Interviewer: The surface this nanobody covers on YkuV, a thiol-disulfide oxidoreductase from Bacillota, is mostly loops, with a few helix and strand residues.

The target is: MRLGQQIPDFDTTCEWLNSEPLLIGDKPTCFHFWSISCVLCKQAMPHFINLCIEYKSKVQFISVHTPLSDTDNNLLEINKVVEEQELKVPIAVDHNESISDAFQVTYVPAYYVFDEFGKLRHIQRGKTNLNMLEKNILRMI

The starting binder is: QLQLVESGGGLVQAGGSMRLSCAASRNISGLLLGWHRQAPGKQRELVAKIRVRRTNYADSVKGRFTISRDNTKNTVYLQMNSLKVEDTAVYYCAAIDRSYMEDYWGQGTQVTVSS

Predicted structure:
């Protein structure tokens, strides 16, 4: 994806955790792409959760579980890791990768920050330190 | 530390078929796999990629080319049907570790389509 692009249309008929399928509203939105088999994703999770707690009233956070292999599609294992990590944001379980394909996601972890008008303003991948993500969230609120 | 070796290239007449193979030196389960090509004087372009449950193709090859993988043989394939002269290129196998952001490439195999 390129900066300034609209939130892509994506299939919401997948399994959802912590929420019913969401409608995107009129506030900034952060999409978080991760997998239970991704070491770097899990290393970044405590910092990401702190950002979710801090900004939850001003930013919509949505996590998308992106399988890296068929064994990553085990819903029981996904639920276990979600509980262990205390991830409480809405989670789309992207078992067929249609959401990841719509966002053109290759690498995980990945973070896509859209403004209140649904325009892409920041993309970030890899790295366990989310200070740059926080700076870009702050610009939106 | 992942070696990729392409095979199956060569000379083929237009309208013909060819299957490329890419052998990996270790387990390919969990990798994003693909084929790219580079024609003389052109930039390398994506031809096809295969994820866990999805495949993607360049518009120029849709309906003619099929990517597949055999994880038990650590091999990825490209079946090329209805070949055209413009398919002439060096074809490269690629593997991506999506969580460590590491990309691996083969040496390439020449495909030449004659009219």
């Amino acid at each position: 994806m390129r900066l300034g692009q609209q939130i892509p249309d994506f299939d919401t008929t997948c399994e959802w955790l912590n929420s019913e399928p969401l409608l995107i509203g009129d506030k900034p939105t952060c999409f978080h792409f991760w997998s239970i088999s991704c070491v770097l994703c899990k290393q970044a999770m405590p910092h990401f959760i702190n950002l979710c707690i801090e900004y939850k009233s001003k930013v919509q956070f949505i996590s998308v579980h992106t399988p890296l292999s068929d064994t990553d599609n085990n819903l029981l294992e996904i639920n276990k890791v979600v509980e262990e990590q205390e991830l409480k944001v809405p989670i789309a379980v992207d078992h067929n990768e249609s959401i990841s394909d719509a966002f053109q996601v290759t690498y995980v972890p990945a973070y896509y920050v859209f403004d209140e008008f649904g325009k892409l303003r920041h993309i970030q991948r890899g790295k366990t330190n989310l200070n740059m993500l926080e700076k870009n969230i702050l610009r939106m609120i | 530390q992942l070696q990729l070796v392409e095979s199956g290239g060569g000379l083929v007449q237009a309208g013909g078929s060819m299957r490329l193979s890419c052998a990996a030196s270790r387990n390919i389960s969990g990798l994003l796999l693909g084929w790219h090509r580079q024609a003389p004087g052109k930039q390398r372009e994506l031809v096809a990629k295969i994820r866990v449950r999805r495949t993607n193709y360049a518009d120029s090859v849709k309906g003619r080319f099929t990517i597949s993988r055999d994880n038990t043989k650590n091999t990825v394939y490209l079946q090329m049907n209805s070949l055209k002269v413009e398919d002439t290129a060096v074809y490269y196998c690629a593997a991506i570790d999506r969580s460590y952001m590491e990309d691996y490439w083969g040496q390439g195999t020449q495909v030449t389509v004659s009219s």

How do we compare mutants?

Designer: Each is built on the baseline, the best design so far, and judged against it. All structures and binding effects here are computed, not measured. Numbering is sequential along each chain, without an antibody scheme.

Interviewer: Which way does affinity move with the binder edits Arg53→His + Ile96→Leu?

Designer: Downward, in the prediction. In CDR2, His53 trades a salt bridge to target Asp70 for hydrogen bonds to Asp70 and Asn73. In CDR3, Leu96 keeps target Tyr107 but loses Thr106. Either edit could be responsible.

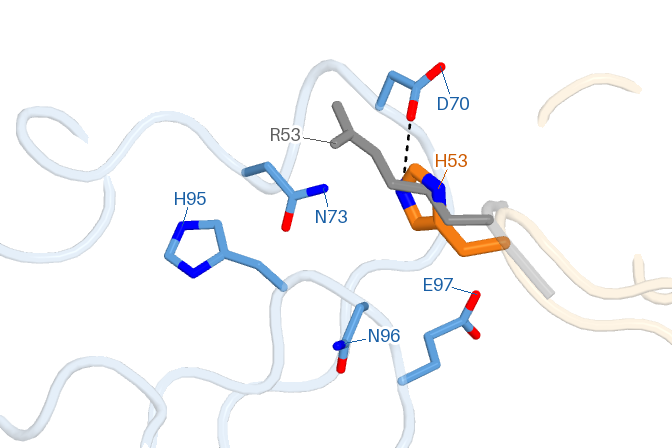
Arg53→His is shown with the old side chain gray, the new one orange, and target residues, including Asp70 and Asn73, blue. Only one of the repeated predictions is pictured each time, with dashes for its possible hydrogen bonds; the text counts only contacts that most of the models share.

Interviewer: How does Arg98→Met compare with the baseline?

Designer: It probably outperforms it, and is carried forward. This CDR3 position gives up a salt bridge to target Glu97 but adds packing on Val105 and keeps its backbone bond to Val108. Binder Gly30, Leu32 and Lys49 also gain contacts, which may offset the lost charge pair.

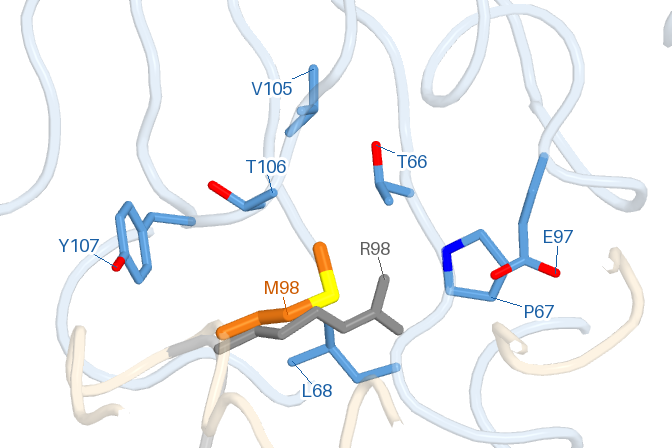
Arg98→Met is shown with target Leu68, Glu97 and Val105.

Interviewer: If Gly30→Asp + Arg54→Leu is the only difference, does binding stay the same?

Designer: No, it is predicted to increase, and both edits are kept. Leu54 loses a salt bridge to target Asp101 but still rests against it and gains a backbone hydrogen bond to Glu97. In CDR1, Asp30 loses glycine's backbone bond to target Leu68 and only grazes that loop. Neither edit can be credited alone.

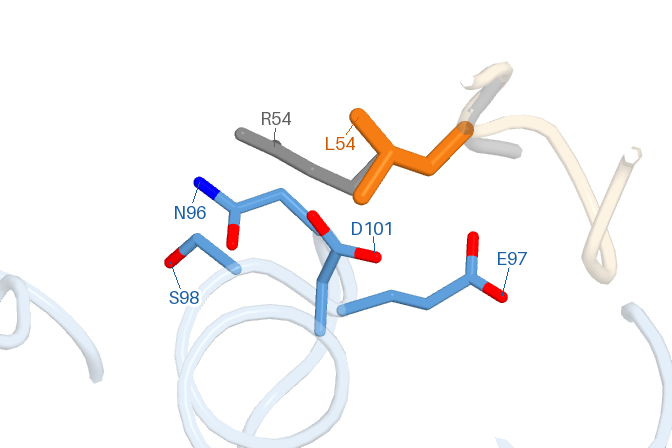
Arg54→Leu is shown with target Glu97 and Asp101.

Interviewer: Does Asp30→Ser + Arg51→Lys undermine what the baseline does well?

Designer: Yes, the prediction says it does. Position 30 stays peripheral, while Lys51 loses arginine's salt bridge to target Asp101 and its hydrogen bond to the Val105 backbone. Lysine may be unable to span as many partners, though this mutant doesn't separate the edits.

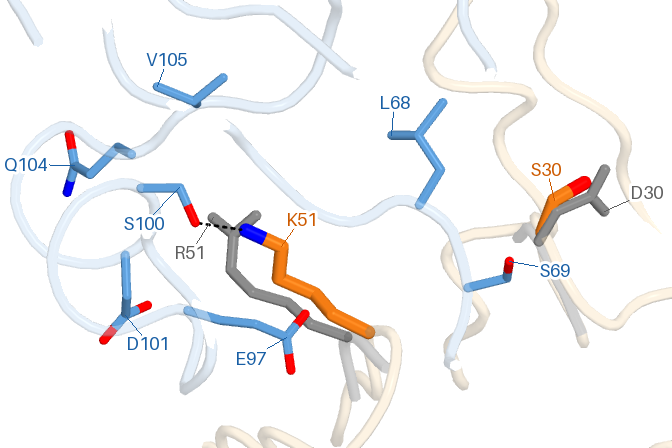
Arg51→Lys + Asp30→Ser is shown with target Leu68, Glu97, Asp101 and Val105.

Interviewer: Where does Leu54→Val take affinity?

Designer: Downward, as modelled. Valine still touches target Glu97 and Asp101, but the backbone bond to Glu97 goes, as do the salt bridges from binder Lys49 and Arg51 to target Asp101. A shorter side chain that branches near the backbone may seat CDR2 differently.

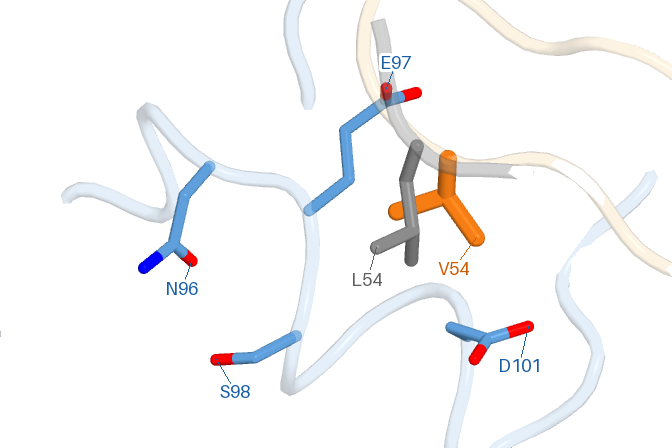
Leu54→Val is shown with target Glu97 and Asp101.

Interviewer: How does Arg53→Pro measure up?

Designer: It probably falls far below the baseline. Arg53 pairs with target Asp70 and bonds to Glu97 through its backbone. Proline lacks both the charge and the backbone NH, which may explain it, but the mutant has no reliable modelled placement to inspect.

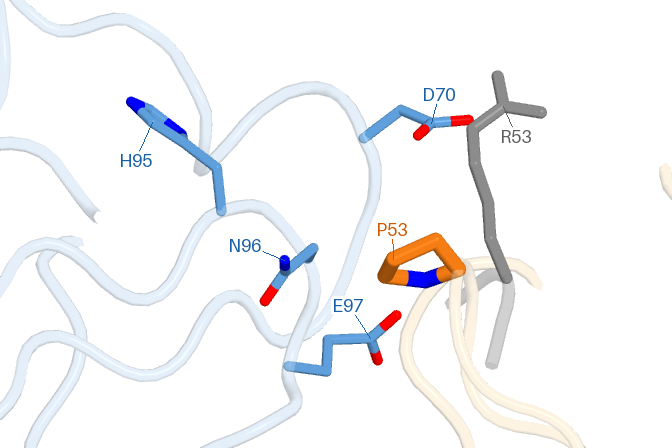
Arg53→Pro is laid onto the earlier design's pose, beside target Asp70 and Glu97.

Interviewer: With only Arg53→Lys, does binding remain the same?

Designer: Yes, it is expected to stay about level, so the baseline keeps arginine. Lysine retains the backbone bond to target Glu97 without the Asp70 salt bridge, suggesting that this bridge is dispensable when the positive charge and backbone bond remain.

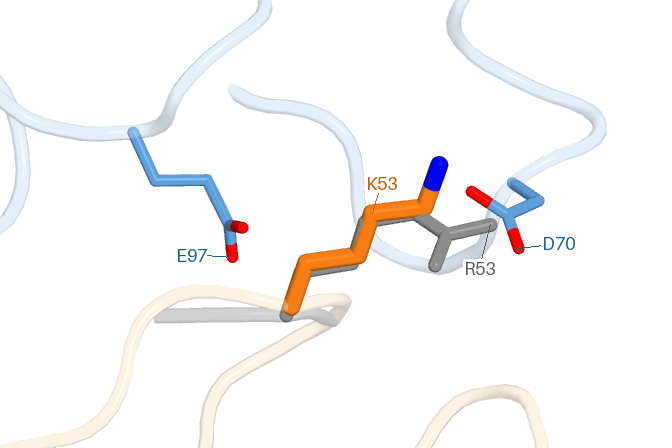
Arg53→Lys is shown with target Asp70 and Glu97.

Interviewer: Does Arg51→Val undercut the baseline?

Designer: Yes, severely, by the prediction. Arg51 reaches target Glu97, Ser100, Asp101 and the Val105 backbone, a polar network that a short hydrocarbon presumably cannot sustain. The mutant cannot be placed on the target with confidence.

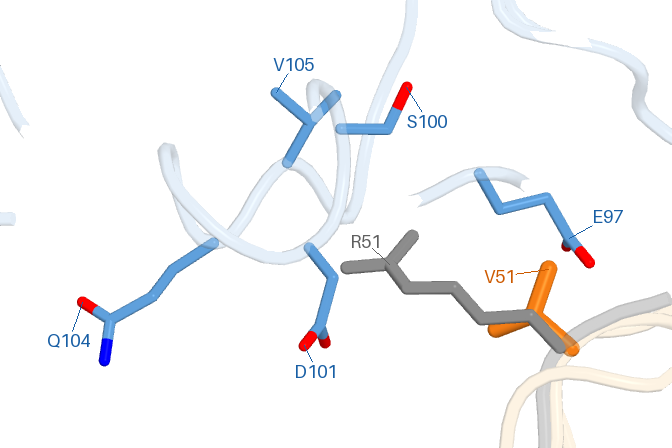
Arg51→Val is laid onto the earlier design's pose, beside target Glu97, Ser100 and Asp101.

Interviewer: In which direction does Leu31→Met + Arg53→Phe move affinity?

Designer: Steeply downward, as computed. Met31 loses a faint touch on target Leu68. Phe53 keeps its backbone bond and lies against target Pro67, Asp70 and Glu97, but binder Val52, Leu54 and Ile96 lose contacts. An uncharged ring may suit this acidic patch poorly, although Met31 could contribute.

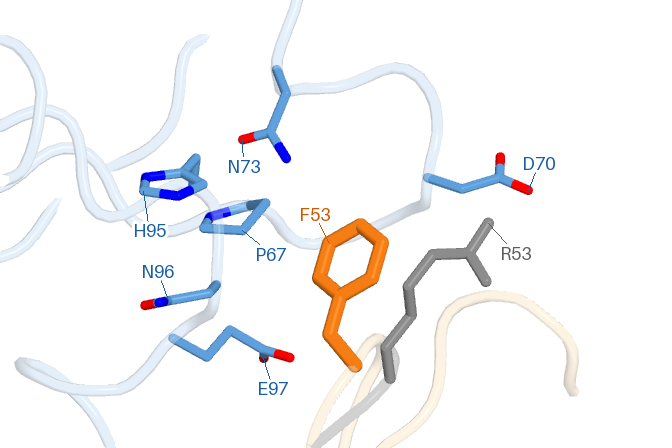
Arg53→Phe is shown with target Pro67, Asp70 and Glu97.

Interviewer: How do you rate Leu32→Val?

Designer: It probably underperforms the baseline by a wide margin. Leu32 in CDR1 rests on target Thr106, which valine no longer reaches steadily. Binder Lys49 and Arg51 also lose their bridges to target Asp101, so leucine may help position its neighbours.

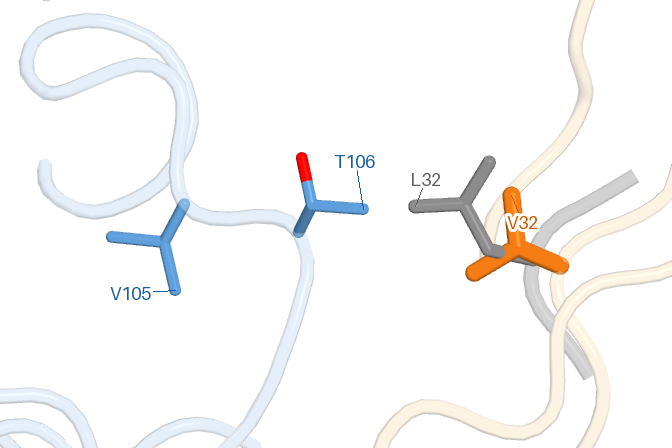
Leu32→Val is shown with target Val105 and Thr106.

Interviewer: If Tyr100→Arg is the sole change, is binding unchanged?

Designer: No, predicted binding increases, and this mutant becomes the baseline. The CDR3 tyrosine only brushes target Val39, and arginine makes no lasting contact, so the contacts don't explain the gain.

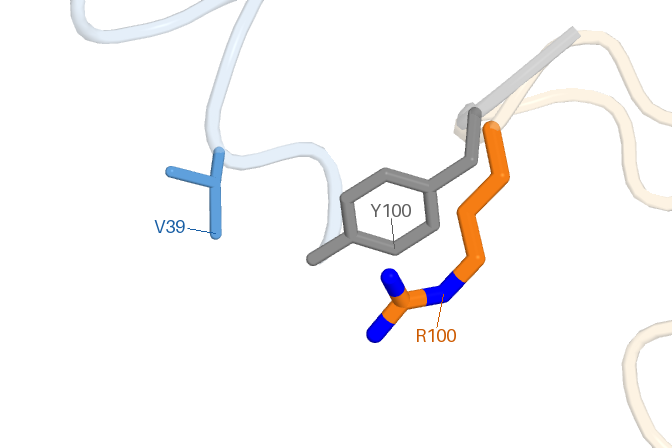
Tyr100→Arg is shown with target Val39.

Interviewer: Does Asn56→Tyr + Met101→Tyr undermine the baseline?

Designer: Yes, the predicted loss is large. Tyr101 in CDR3 adds packing and hydrogen bonds to the backbone of target Pro109 and Gly126. However, Tyr56 in CDR2 loses asparagine's hydrogen bond to target Asp101, and binder Arg51 lets go of that aspartate too. Those losses may outweigh the additions, or the larger residue at 101 may itself fit badly.

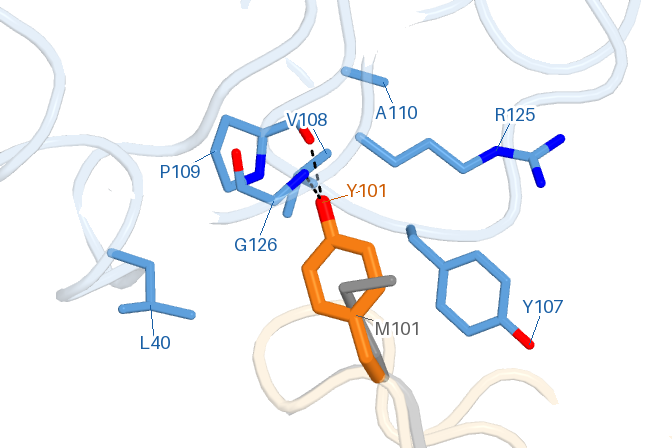
Met101→Tyr is shown with target Tyr107, Pro109, Arg125 and Gly126.

Interviewer: Which way does affinity go with Met98→Thr + Glu102→Ile?

Designer: Far downward, in the model. Thr98 loses target Val105 while adding contacts from Thr106 to Val108, and Ile102 loses a glancing contact with target Tyr107. Binder Leu32, Lys49 and Arg51 all lose contacts, which hints at a wider shift that neither edit can be singled out for.

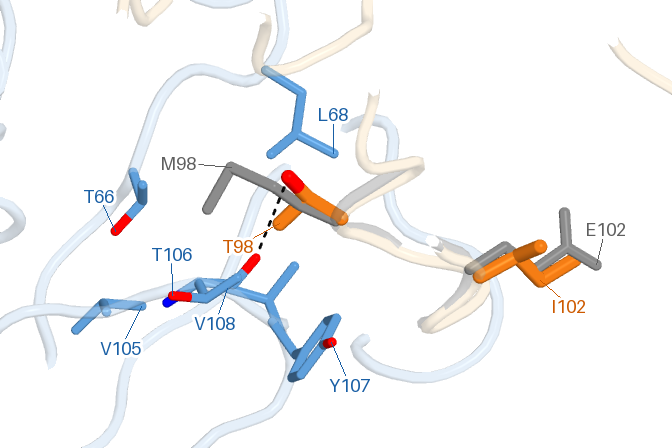
Met98→Thr + Glu102→Ile is shown with target Val105, Thr106, Tyr107 and Val108.

Interviewer: How does Asp30→Thr + Leu54→Val fare against the baseline?

Designer: It probably does much worse. Thr30 stays at the fringe, while Val54 again loses the backbone bond to target Glu97. Valine alone is unfavorable on an earlier baseline, so it likely accounts for part of the drop.

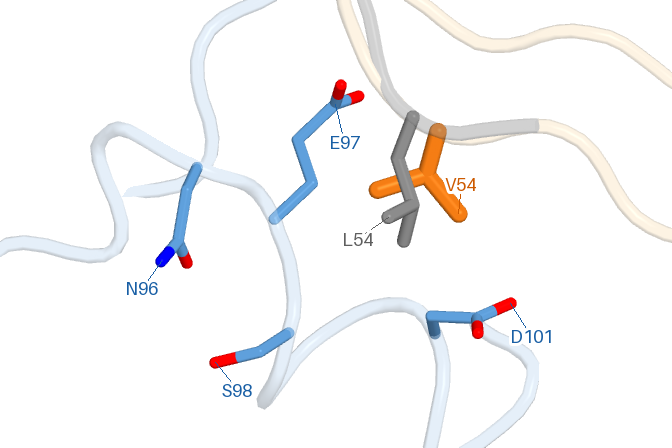
Leu54→Val is shown with target Asn96, Glu97 and Asp101.

Interviewer: With Asn56→Asp alone, does binding hold steady?

Designer: No, it is predicted to decrease. A hydrogen bond to target Asp101 gives way to two negative charges close together. The side chains are similar in size, so repulsion and the lost donor are the likely causes.

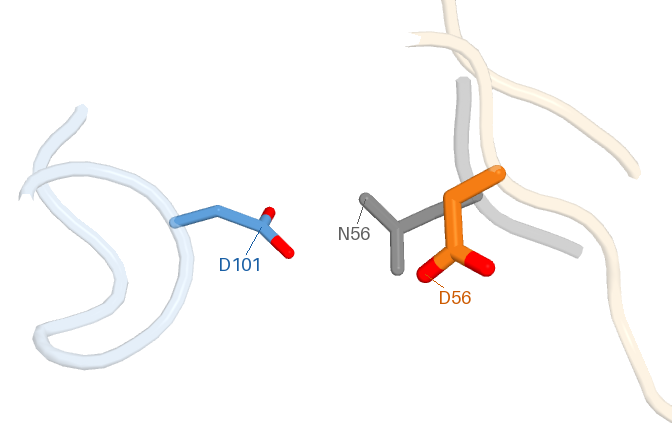
Asn56→Asp is shown with target Asp101.

Interviewer: Does Arg53→Lys + Ser99→Glu erode the baseline's strengths?

Designer: Yes, modelled binding weakens. Lys53 keeps both the salt bridge and the backbone bond here, and is about neutral alone, so suspicion falls on Glu99 in CDR3. It still touches target Cys38 and adds bonds to the Val39 and Leu40 backbone, but drawing its charge out of water may cost more than they return.

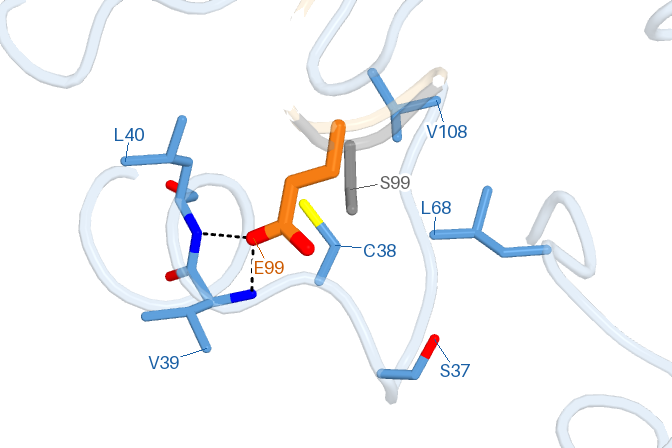
Ser99→Glu is shown with target Cys38, Val39 and Leu40.

Interviewer: Where does affinity move with Met98→Arg + Ser99→Ala?

Designer: Upward, in the prediction, and both edits are kept. Arg98 regains its salt bridge to target Glu97 and bonds to the Leu68 backbone, while Ala99 stays against target Cys38. Since methionine beats arginine earlier, the gain may come from alanine or from arginine's changed surroundings.

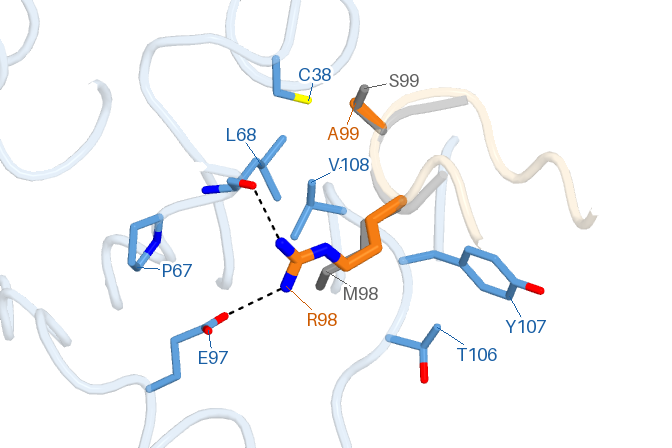
Met98→Arg + Ser99→Ala is shown with target Cys38, Leu68 and Glu97.

Interviewer: Which design is best overall?

Designer: That one, which differs from the start by Gly30→Asp + Arg54→Leu + Ser99→Ala + Tyr100→Arg. It is predicted to bind far better than the start, with a confidently modelled interface.

Its sequence is: QLQLVESGGGLVQAGGSMRLSCAASRNISDLLLGWHRQAPGKQRELVAKIRVRLTNYADSVKGRFTISRDNTKNTVYLQMNSLKVEDTAVYYCAAIDRARMEDYWGQGTQVTVSS

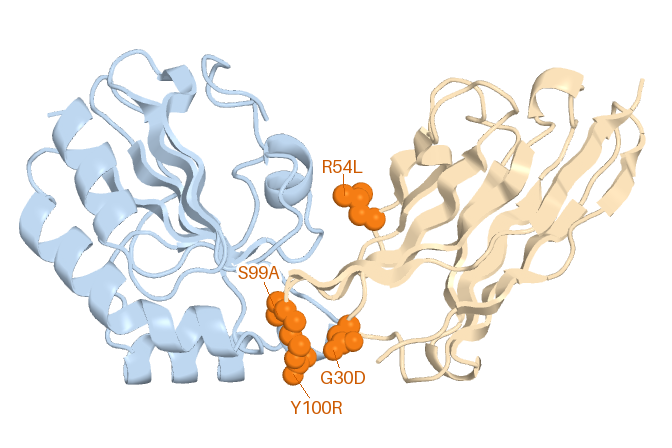
The whole final complex is shown with the target pale blue, the binder pale orange, and side chains that differ from the start as orange spheres.

Interviewer: So what does this target want from a binder?

Designer: The predictions favor a CDR2 that complements the target's acidic Asp70, Glu97 and Asp101. On the binder, that means arginine at 51, Val52 for packing, arginine or lysine at 53, leucine at 54 and a neutral hydrogen-bond donor, asparagine, at 56. Leu32 in CDR1 is worth keeping too.

In CDR3, they favor hydrophobic Ile96 and Met101 against target Tyr107, which also hydrogen-bonds to binder Asp103. Position 98 suits a long side chain, arginine or methionine depending on context, with its backbone paired to target Val108. A small residue suits binder position 99, and arginine suits 100.

They disfavor proline at 53, valine at 32, 51 or 54, and negative charge at 56. Extra contacts alone are a poor guide, since several mutants gain them and still lose predicted affinity.